# Fitting a nanobody to a charged helical surface

The site on this DUF4296 domain-containing protein from Cytophagales poses an awkward chemical problem. Its helices display aromatic and aliphatic side chains among lysines, arginines and carboxylates. A binder has to cover the greasy surface without stranding the neighboring charges away from water or a partner.

Target sequence: MKKTISLFAMLLISIFYCYQTSYAQQANGISAEQKAKVKAQIAEDIAKLSLNDGQKKSYKDITIKYVKQFQGLKNSSSGRFAKYRKFKSIISAKNKEMKKVLSKPQYQIYLDTQEKRIEEMKSRQ

Starting nanobody (VHH): QVQLVESGGGLVQAEGSLRLSCLVSGDDAIDGFLGWYRQAPGKQREFVARIFDPDQILYADSVRGRFTISKDNSKKTLYLQMGSLQPEDTAVYYCRLILYGIYWGQGTQVTVSS

Structure prediction before any mutation:
Amino acid sequence: MKKTISLFAMLLISIFYCYQTSYAQQANGISAEQKAKVKAQIAEDIAKLSLNDGQKKSYKDITIKYVKQFQGLKNSSSGRFAKYRKFKSIISAKNKEMKKVLSKPQYQIYLDTQEKRIEEMKSRQ
Amino acid sequence: QVQLVESGGGLVQAEGSLRLSCLVSGDDAIDGFLGWYRQAPGKQREFVARIFDPDQILYADSVRGRFTISKDNSKKTLYLQMGSLQPEDTAVYYCRLILYGIYWGQGTQVTVSS
């Protein structure tokens, strides 16, 4: 149903929006607006997690790596269920990499923030 | 169609244990993002636990170490094993699914007496 697809698309767009905008593909390279939004989200996360300098670099690199994978998923011609499974796989892989960089307390804050962002997206539907 | 039915709630003494079940009906529904939330009287609904994949489980700080989330794909059932229960765990517990939309069960009452 279109409403169900719209909710799934909004979930992807919300997570995608946290790392880059839906306008990612409009120019030669990544748009300045999208780069600014990704940078702003990373800055917010750095502050919330109290990352040290070594962690900041890894956090940024991992975030950018998985933004690219979300772009690939958005642009694919796959069916709804296949996109959902891939979306889940991308989130799972990102979280596993973040777990290696973040301390146990930081990792819990990271995951709690992810859940809160999902809840905020739901409340705006 | 997608349907979530919680069961296993009841009255239990402090330090007791209880296992909640959520029967998850519908094509592909058991493969969705499943979790448990709760709502105590006069409070907002709050996160308890979620499971993305068998190896990615999240708990709220208030229940970590006491509660265990799991699922059985063959029985299409999500579980919440609750141990070391305290009066502040008293709430209506809800099963939640994110798949093609966001789905909630009707809830099951858990009451922990001192």

Nothing here is measured in a lab: the structures are computed, and each outcome is a model's judgment of the predicted interface. Numbering runs sequentially along each chain and follows no antibody scheme. Each mutant is made from, and compared with, the current lead, which at first is the starting nanobody.

## 1. G101F

Binder G101, in CDR3, only grazes target L7. In summary, G101F is predicted to be a neutral change, and the glycine stays. The phenylalanine packs against target T4 and I5, but binder F52 loses its backbone hydrogen bond to target K88, and binder D55 its salt bridge to target K96. The gains and losses may simply cancel.

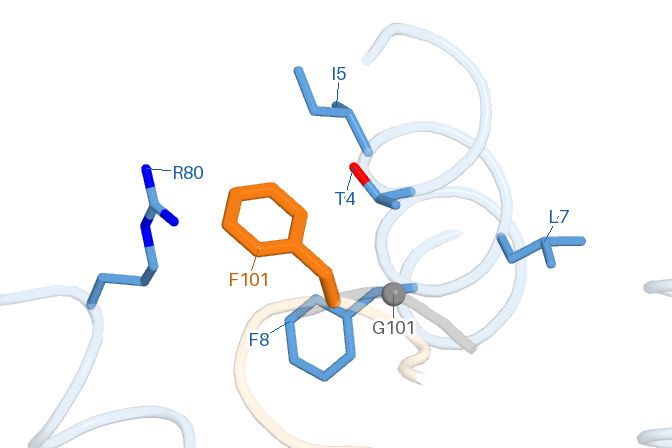
G101F near target T4, I5, L7, F8 and R80, with the old side chain gray, the new one orange and target residues blue. The close-ups each come from a single predicted structure, whose polar contacts are dashed; the text goes by what most predictions agree on, which may be fewer bonds.

## 2. D53A/D55Q/G101D

In CDR2, D53 hydrogen-bonds to target S92 and D55 pairs with target K96, while CDR3's G101 lies near target L7. The short version is that worse binding is expected, so the changes are dropped. The model cannot place this mutant reliably. Removing carboxylates beside a lysine-rich helix is a plausible cost, though G101D could also be responsible.

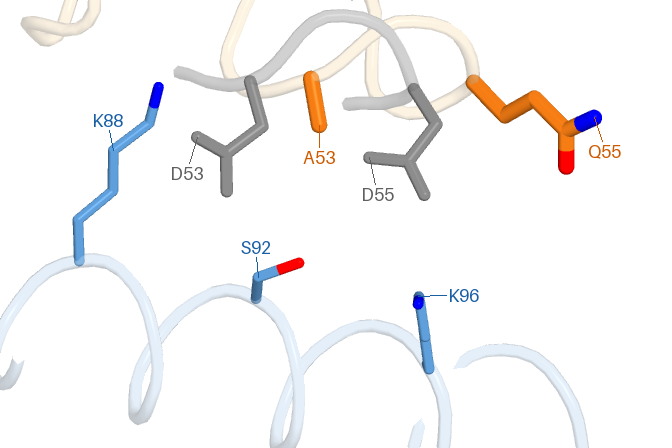
D53A and D55Q with target K88, S92 and K96.

## 3. R96Y

R96, at the base of CDR3, forms a salt bridge with target E115. With R96Y, the nanobody is predicted to bind far less avidly, and the arginine is kept. There is no dependable pose to inspect, but a neutral ring presumably cannot replace the positive charge facing that glutamate.

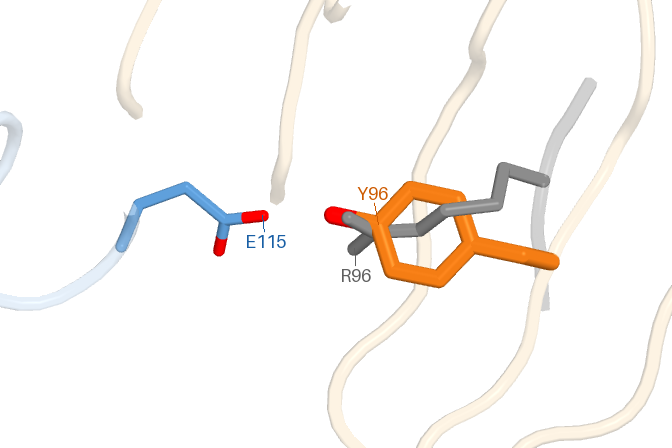
R96Y with target E115.

## 4. I98A

CDR3's I98 makes a backbone hydrogen bond to target Y84. Computationally, I98A compares unfavorably with the current lead and is set aside. Its binding geometry is uncertain. Alanine retains the backbone groups, so that bond alone does not explain the result; the larger side chain may help hold the loop in shape.

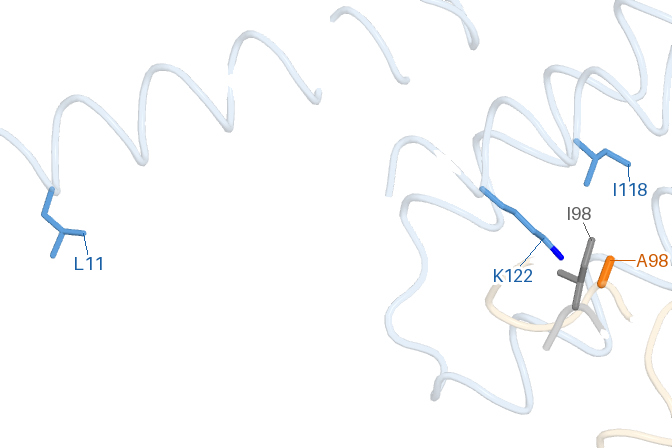
I98A with target L11, I118 and K122.

## 5. R50Y/D53R/I98V

Binder R50, in CDR2, hydrogen-bonds to target Q114 and the backbone of L111, and both packs and pairs with target E115. Binder D53 bonds to target S92, and the binder I98 backbone to target Y84. The prediction for R50Y/D53R/I98V is much poorer binding, so none is retained.

No convincing complex emerges. Losing the R50 network could be costly, as could placing an arginine near the target's lysines, but this mutant cannot apportion the damage.

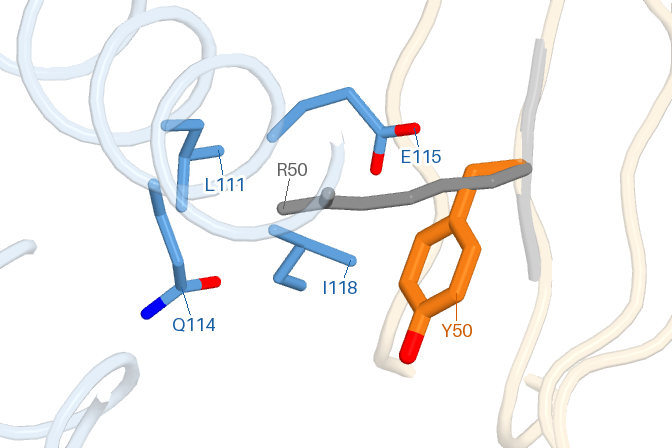
R50Y, with the mutant laid onto the earlier design's pose, beside target L111, Q114, E115 and I118.

## 6. R96N

Here binder R96, the partner of target E115, becomes a small polar residue. Swap in R96N and the nanobody ends up a weaker binder in the model, leaving the current lead in place. The pose is again unresolved. Asparagine and tyrosine differ greatly in size and both fall short, which suggests that arginine's charge and reach are what count.

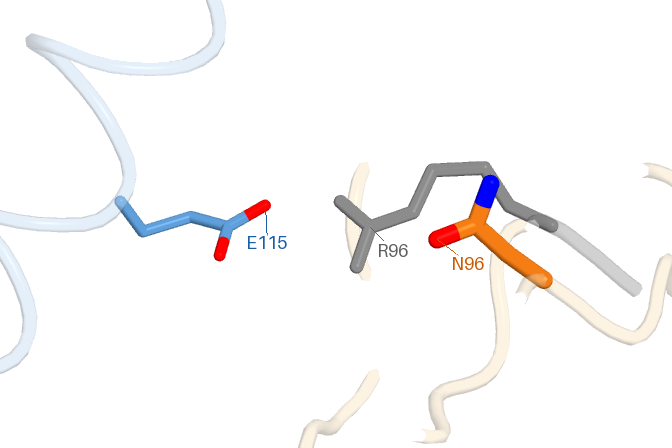
R96N with target E115.

## 7. I102H

I102, at the end of CDR3, rests against target K122. I102H amounts to a predicted setback and is discarded. The model offers no trustworthy geometry for the histidine. My guess is that isoleucine suits the hydrocarbon stem of the lysine better than a polar ring does.

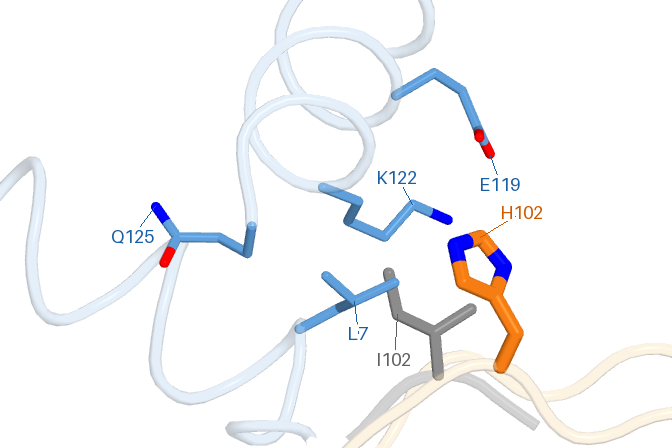
I102H with target L7, E119, K122 and Q125.

## 8. Y100K

CDR3's Y100 lies against target R80 and F81. In short, Y100K is expected to leave binding about the same, and the tyrosine stays.

The lysine sits near the like charge of target R80, and the pose shifts. Binder R50 gains a salt bridge to target D112, and binder F33 and L58 reach target I118 and Q108, respectively. Framework contacts with target E115 are lost, as is the R50 bond to target Q114. The rearrangement may offset an unfavorable local change.

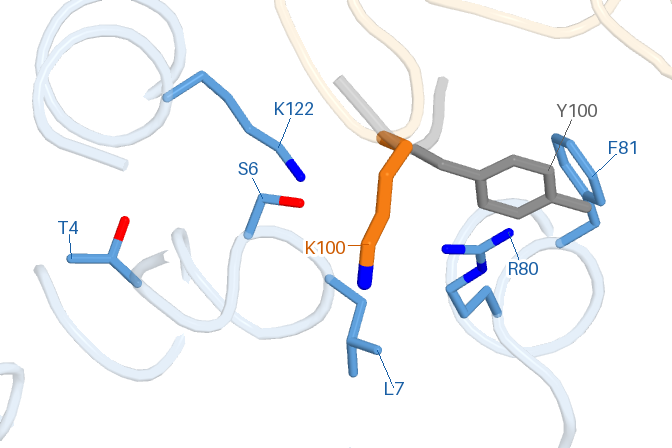
Y100K with target T4, S6, L7, R80, F81 and K122.

## 9. F33S/R96S/Y100H

F33, in CDR1, packs among target Y84, F87 and K88, with a backbone hydrogen bond to Y84. Binder R96 pairs with target E115, and binder Y100 touches target R80 and F81. With these changes, the model suggests, the nanobody may well bind far less avidly, and they go no further.

The mutant has no well-defined placement. Losing aromatic packing and a salt bridge together would account for that, although the individual contributions are unknown.

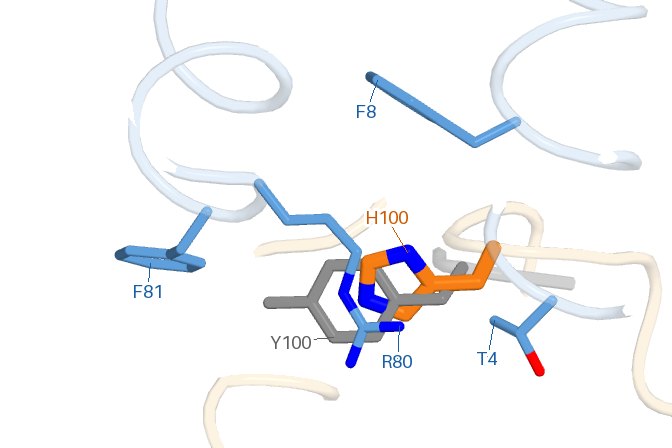
Y100H, with the mutant laid onto the earlier design's pose, beside target T4, F8, R80 and F81.

## 10. F52L

CDR2's F52 leans on target I91 and makes a backbone hydrogen bond to target K88. Computationally, F52L binds more favorably than the current lead and takes its place.

Leucine keeps the backbone bond and packs against target K88 and S92. Binder F33, L58 and I98 gain packing with target I118, Q108 and E119, respectively, while losses include the salt bridge from binder D55 to target K96. A smaller hydrophobe probably lets the surrounding surface settle more snugly.

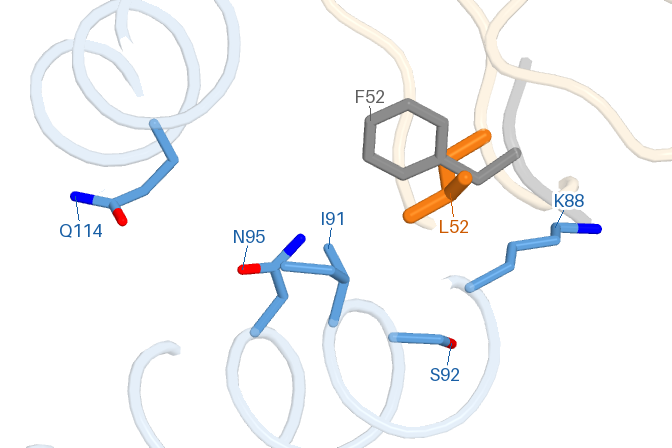
F52L with target K88, I91, S92, N95 and Q114.

## 11. L99F

In the current lead, CDR3's L99 touches target Y84 and makes a backbone hydrogen bond to target K122. The model reads L99F as making no real difference to binding, so it is not adopted. Phenylalanine still meets target Y84, and binder Y100 now does too, but the K122 bond goes, along with the backbone bond from binder F33 to Y84. It looks like an even trade.

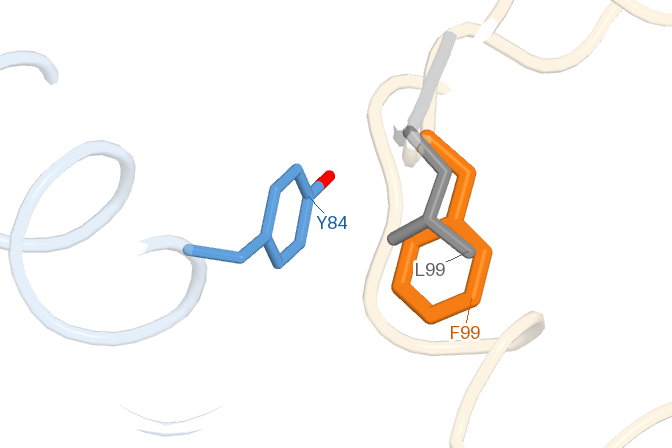
L99F with target Y84.

## 12. L58R

CDR2's L58 sits against target Q108 and D112. Swap in L58R and the result is a weaker predicted binder, so leucine remains.

Locally the arginine looks attractive: it hydrogen-bonds to target Q108, packs against L111 and forms salt bridges with D112 and E115. Elsewhere, though, binder F33 and I98 lose their packing with target I118 and E119. The new ion pairs may not repay that loss plus the cost of stripping water from the charges.

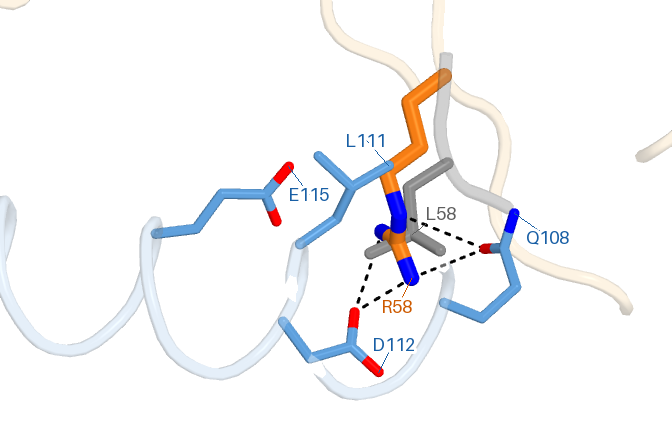
L58R with target Q108, L111, D112 and E115.

## 13. Q56S

CDR2's Q56 packs against and hydrogen-bonds to target S92 and N95, including the S92 backbone. Q56S comes out as a large predicted improvement and joins F52L in the current lead.

Serine keeps only the hydrogen bond to target N95. Binder D55 gains a salt bridge to target K99, while binder L52 and D28 pack against target I91 and R85, respectively. Backbone hydrogen bonds to target Y84 and K88 disappear. I infer that glutamine, despite its contacts, props the nanobody away from a better fit.

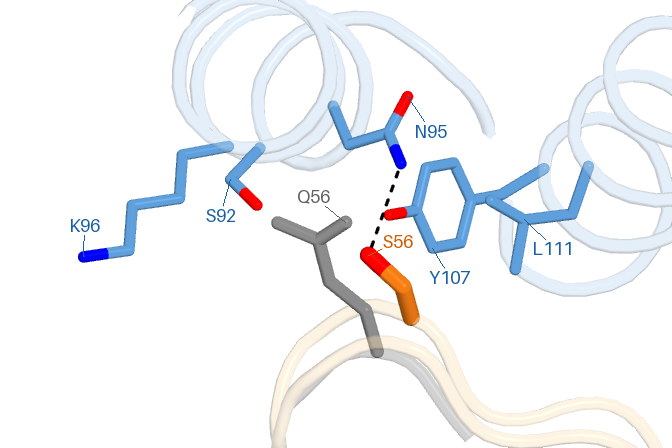
Q56S with target S92, N95, K96, Y107 and L111.

## 14. L58N/L99F/Y100L

Binder L58 touches target Q108 and D112. Binder L99 packs against target Y84 and bonds through its backbone to target K122, and binder Y100 contacts target L7, R80, F81 and Y84. The short version is that better binding is expected, and all three changes enter the current lead.

Binder N58 hydrogen-bonds to target Q108 and touches L111. In CDR3, F99 spans target F81 and Y84, while L100 rests on Y84 and makes backbone hydrogen bonds to target R80 and K122. Binder F33 adds packing with target Y84 and K88, although binder R50 loses its salt bridge to target E115. L99F alone is neutral in an earlier background, so the benefit may come from the other changes or from the combination.

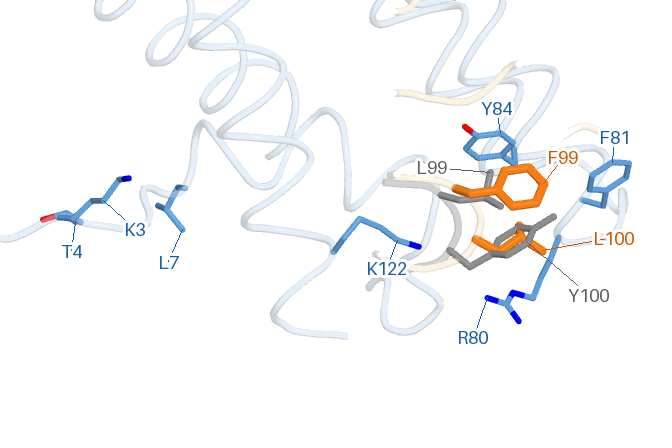
Y100L and L99F with target residues including R80, F81, Y84 and K122.

## 15. F33R

Binder F33 now nestles among target Y84, F87, K88, I91, E115 and I118. With F33R, the nanobody is predicted to bind far less avidly, and the change is rejected. The model finds no reliable pose. Burying a charge in this largely nonpolar pocket, next to target K88, is the likely difficulty.

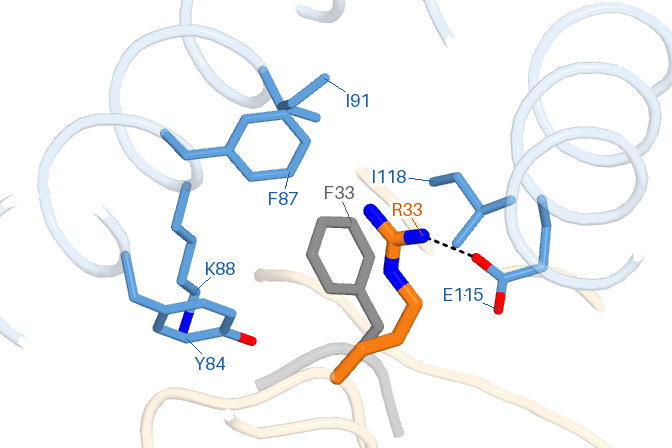
F33R with target Y84, F87, K88, I91, E115 and I118.

## 16. F33W

Binder F33, in that same pocket between target Y84 and I118, now becomes a larger aromatic. Computationally, F33W binds less favorably than the current lead, so phenylalanine stays. Tryptophan retains packing only with target I91 and I118. Binder R50 regains its salt bridge to target E115, but binder N58 and Y59 lose their hydrogen bonds to target Q108. The indole seems too bulky to fit without disturbing the rest of the interface.

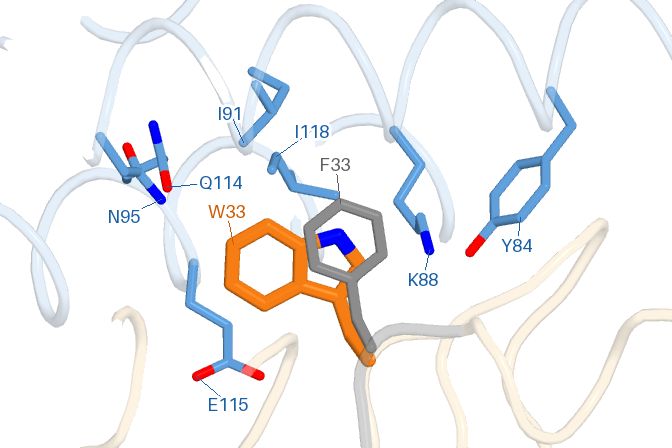
F33W with target Y84, K88, I91, N95, Q114, E115 and I118.

## The resulting design and what the target favors

The best design overall is mutant 14, carrying F52L/Q56S/L58N/L99F/Y100L. It is predicted to bind far better than the start, with a confidently modelled interface.

Final sequence: QVQLVESGGGLVQAEGSLRLSCLVSGDDAIDGFLGWYRQAPGKQREFVARILDPDSINYADSVRGRFTISKDNSKKTLYLQMGSLQPEDTAVYYCRLIFLGIYWGQGTQVTVSS

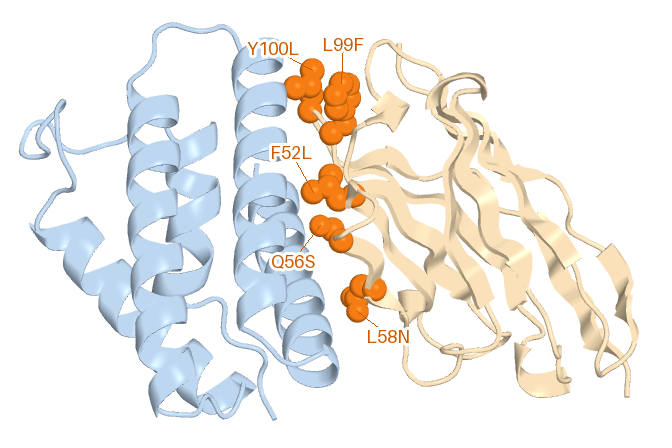
The whole final complex, with the target pale blue, the binder pale orange and side chains that differ from the start as orange spheres.

The predictions favor a closely fitted hydrophobic center with complementary charges beside it. Binder position 33 does best as phenylalanine, in the pocket lined by target Y84, F87, I91 and I118; both a charge and a larger ring do worse. Binder R96, facing target E115 and E119, is the best-supported charged anchor. Binder R50, D53 and D55 also have suitable partners in target D112, S92 and K99, though they are changed only in combinations.

In CDR2 the model prefers modest side chains: leucine at 52 against target K88 and I91, and serine at 56 bonding to target N95. Asparagine at 58, bonding to target Q108, belongs to a favorable combination. In CDR3 it favors keeping the isoleucines at 98 and 102, while 99 and 100 are more tolerant, with phenylalanine and leucine fitting well around target Y84.

The predictions argue against removing the R96 charge, and against adding ion pairs at the expense of central packing, as arginine at binder position 58 appears to do. On this surface, the fit of the whole interface seems to matter more than the contacts of any one side chain.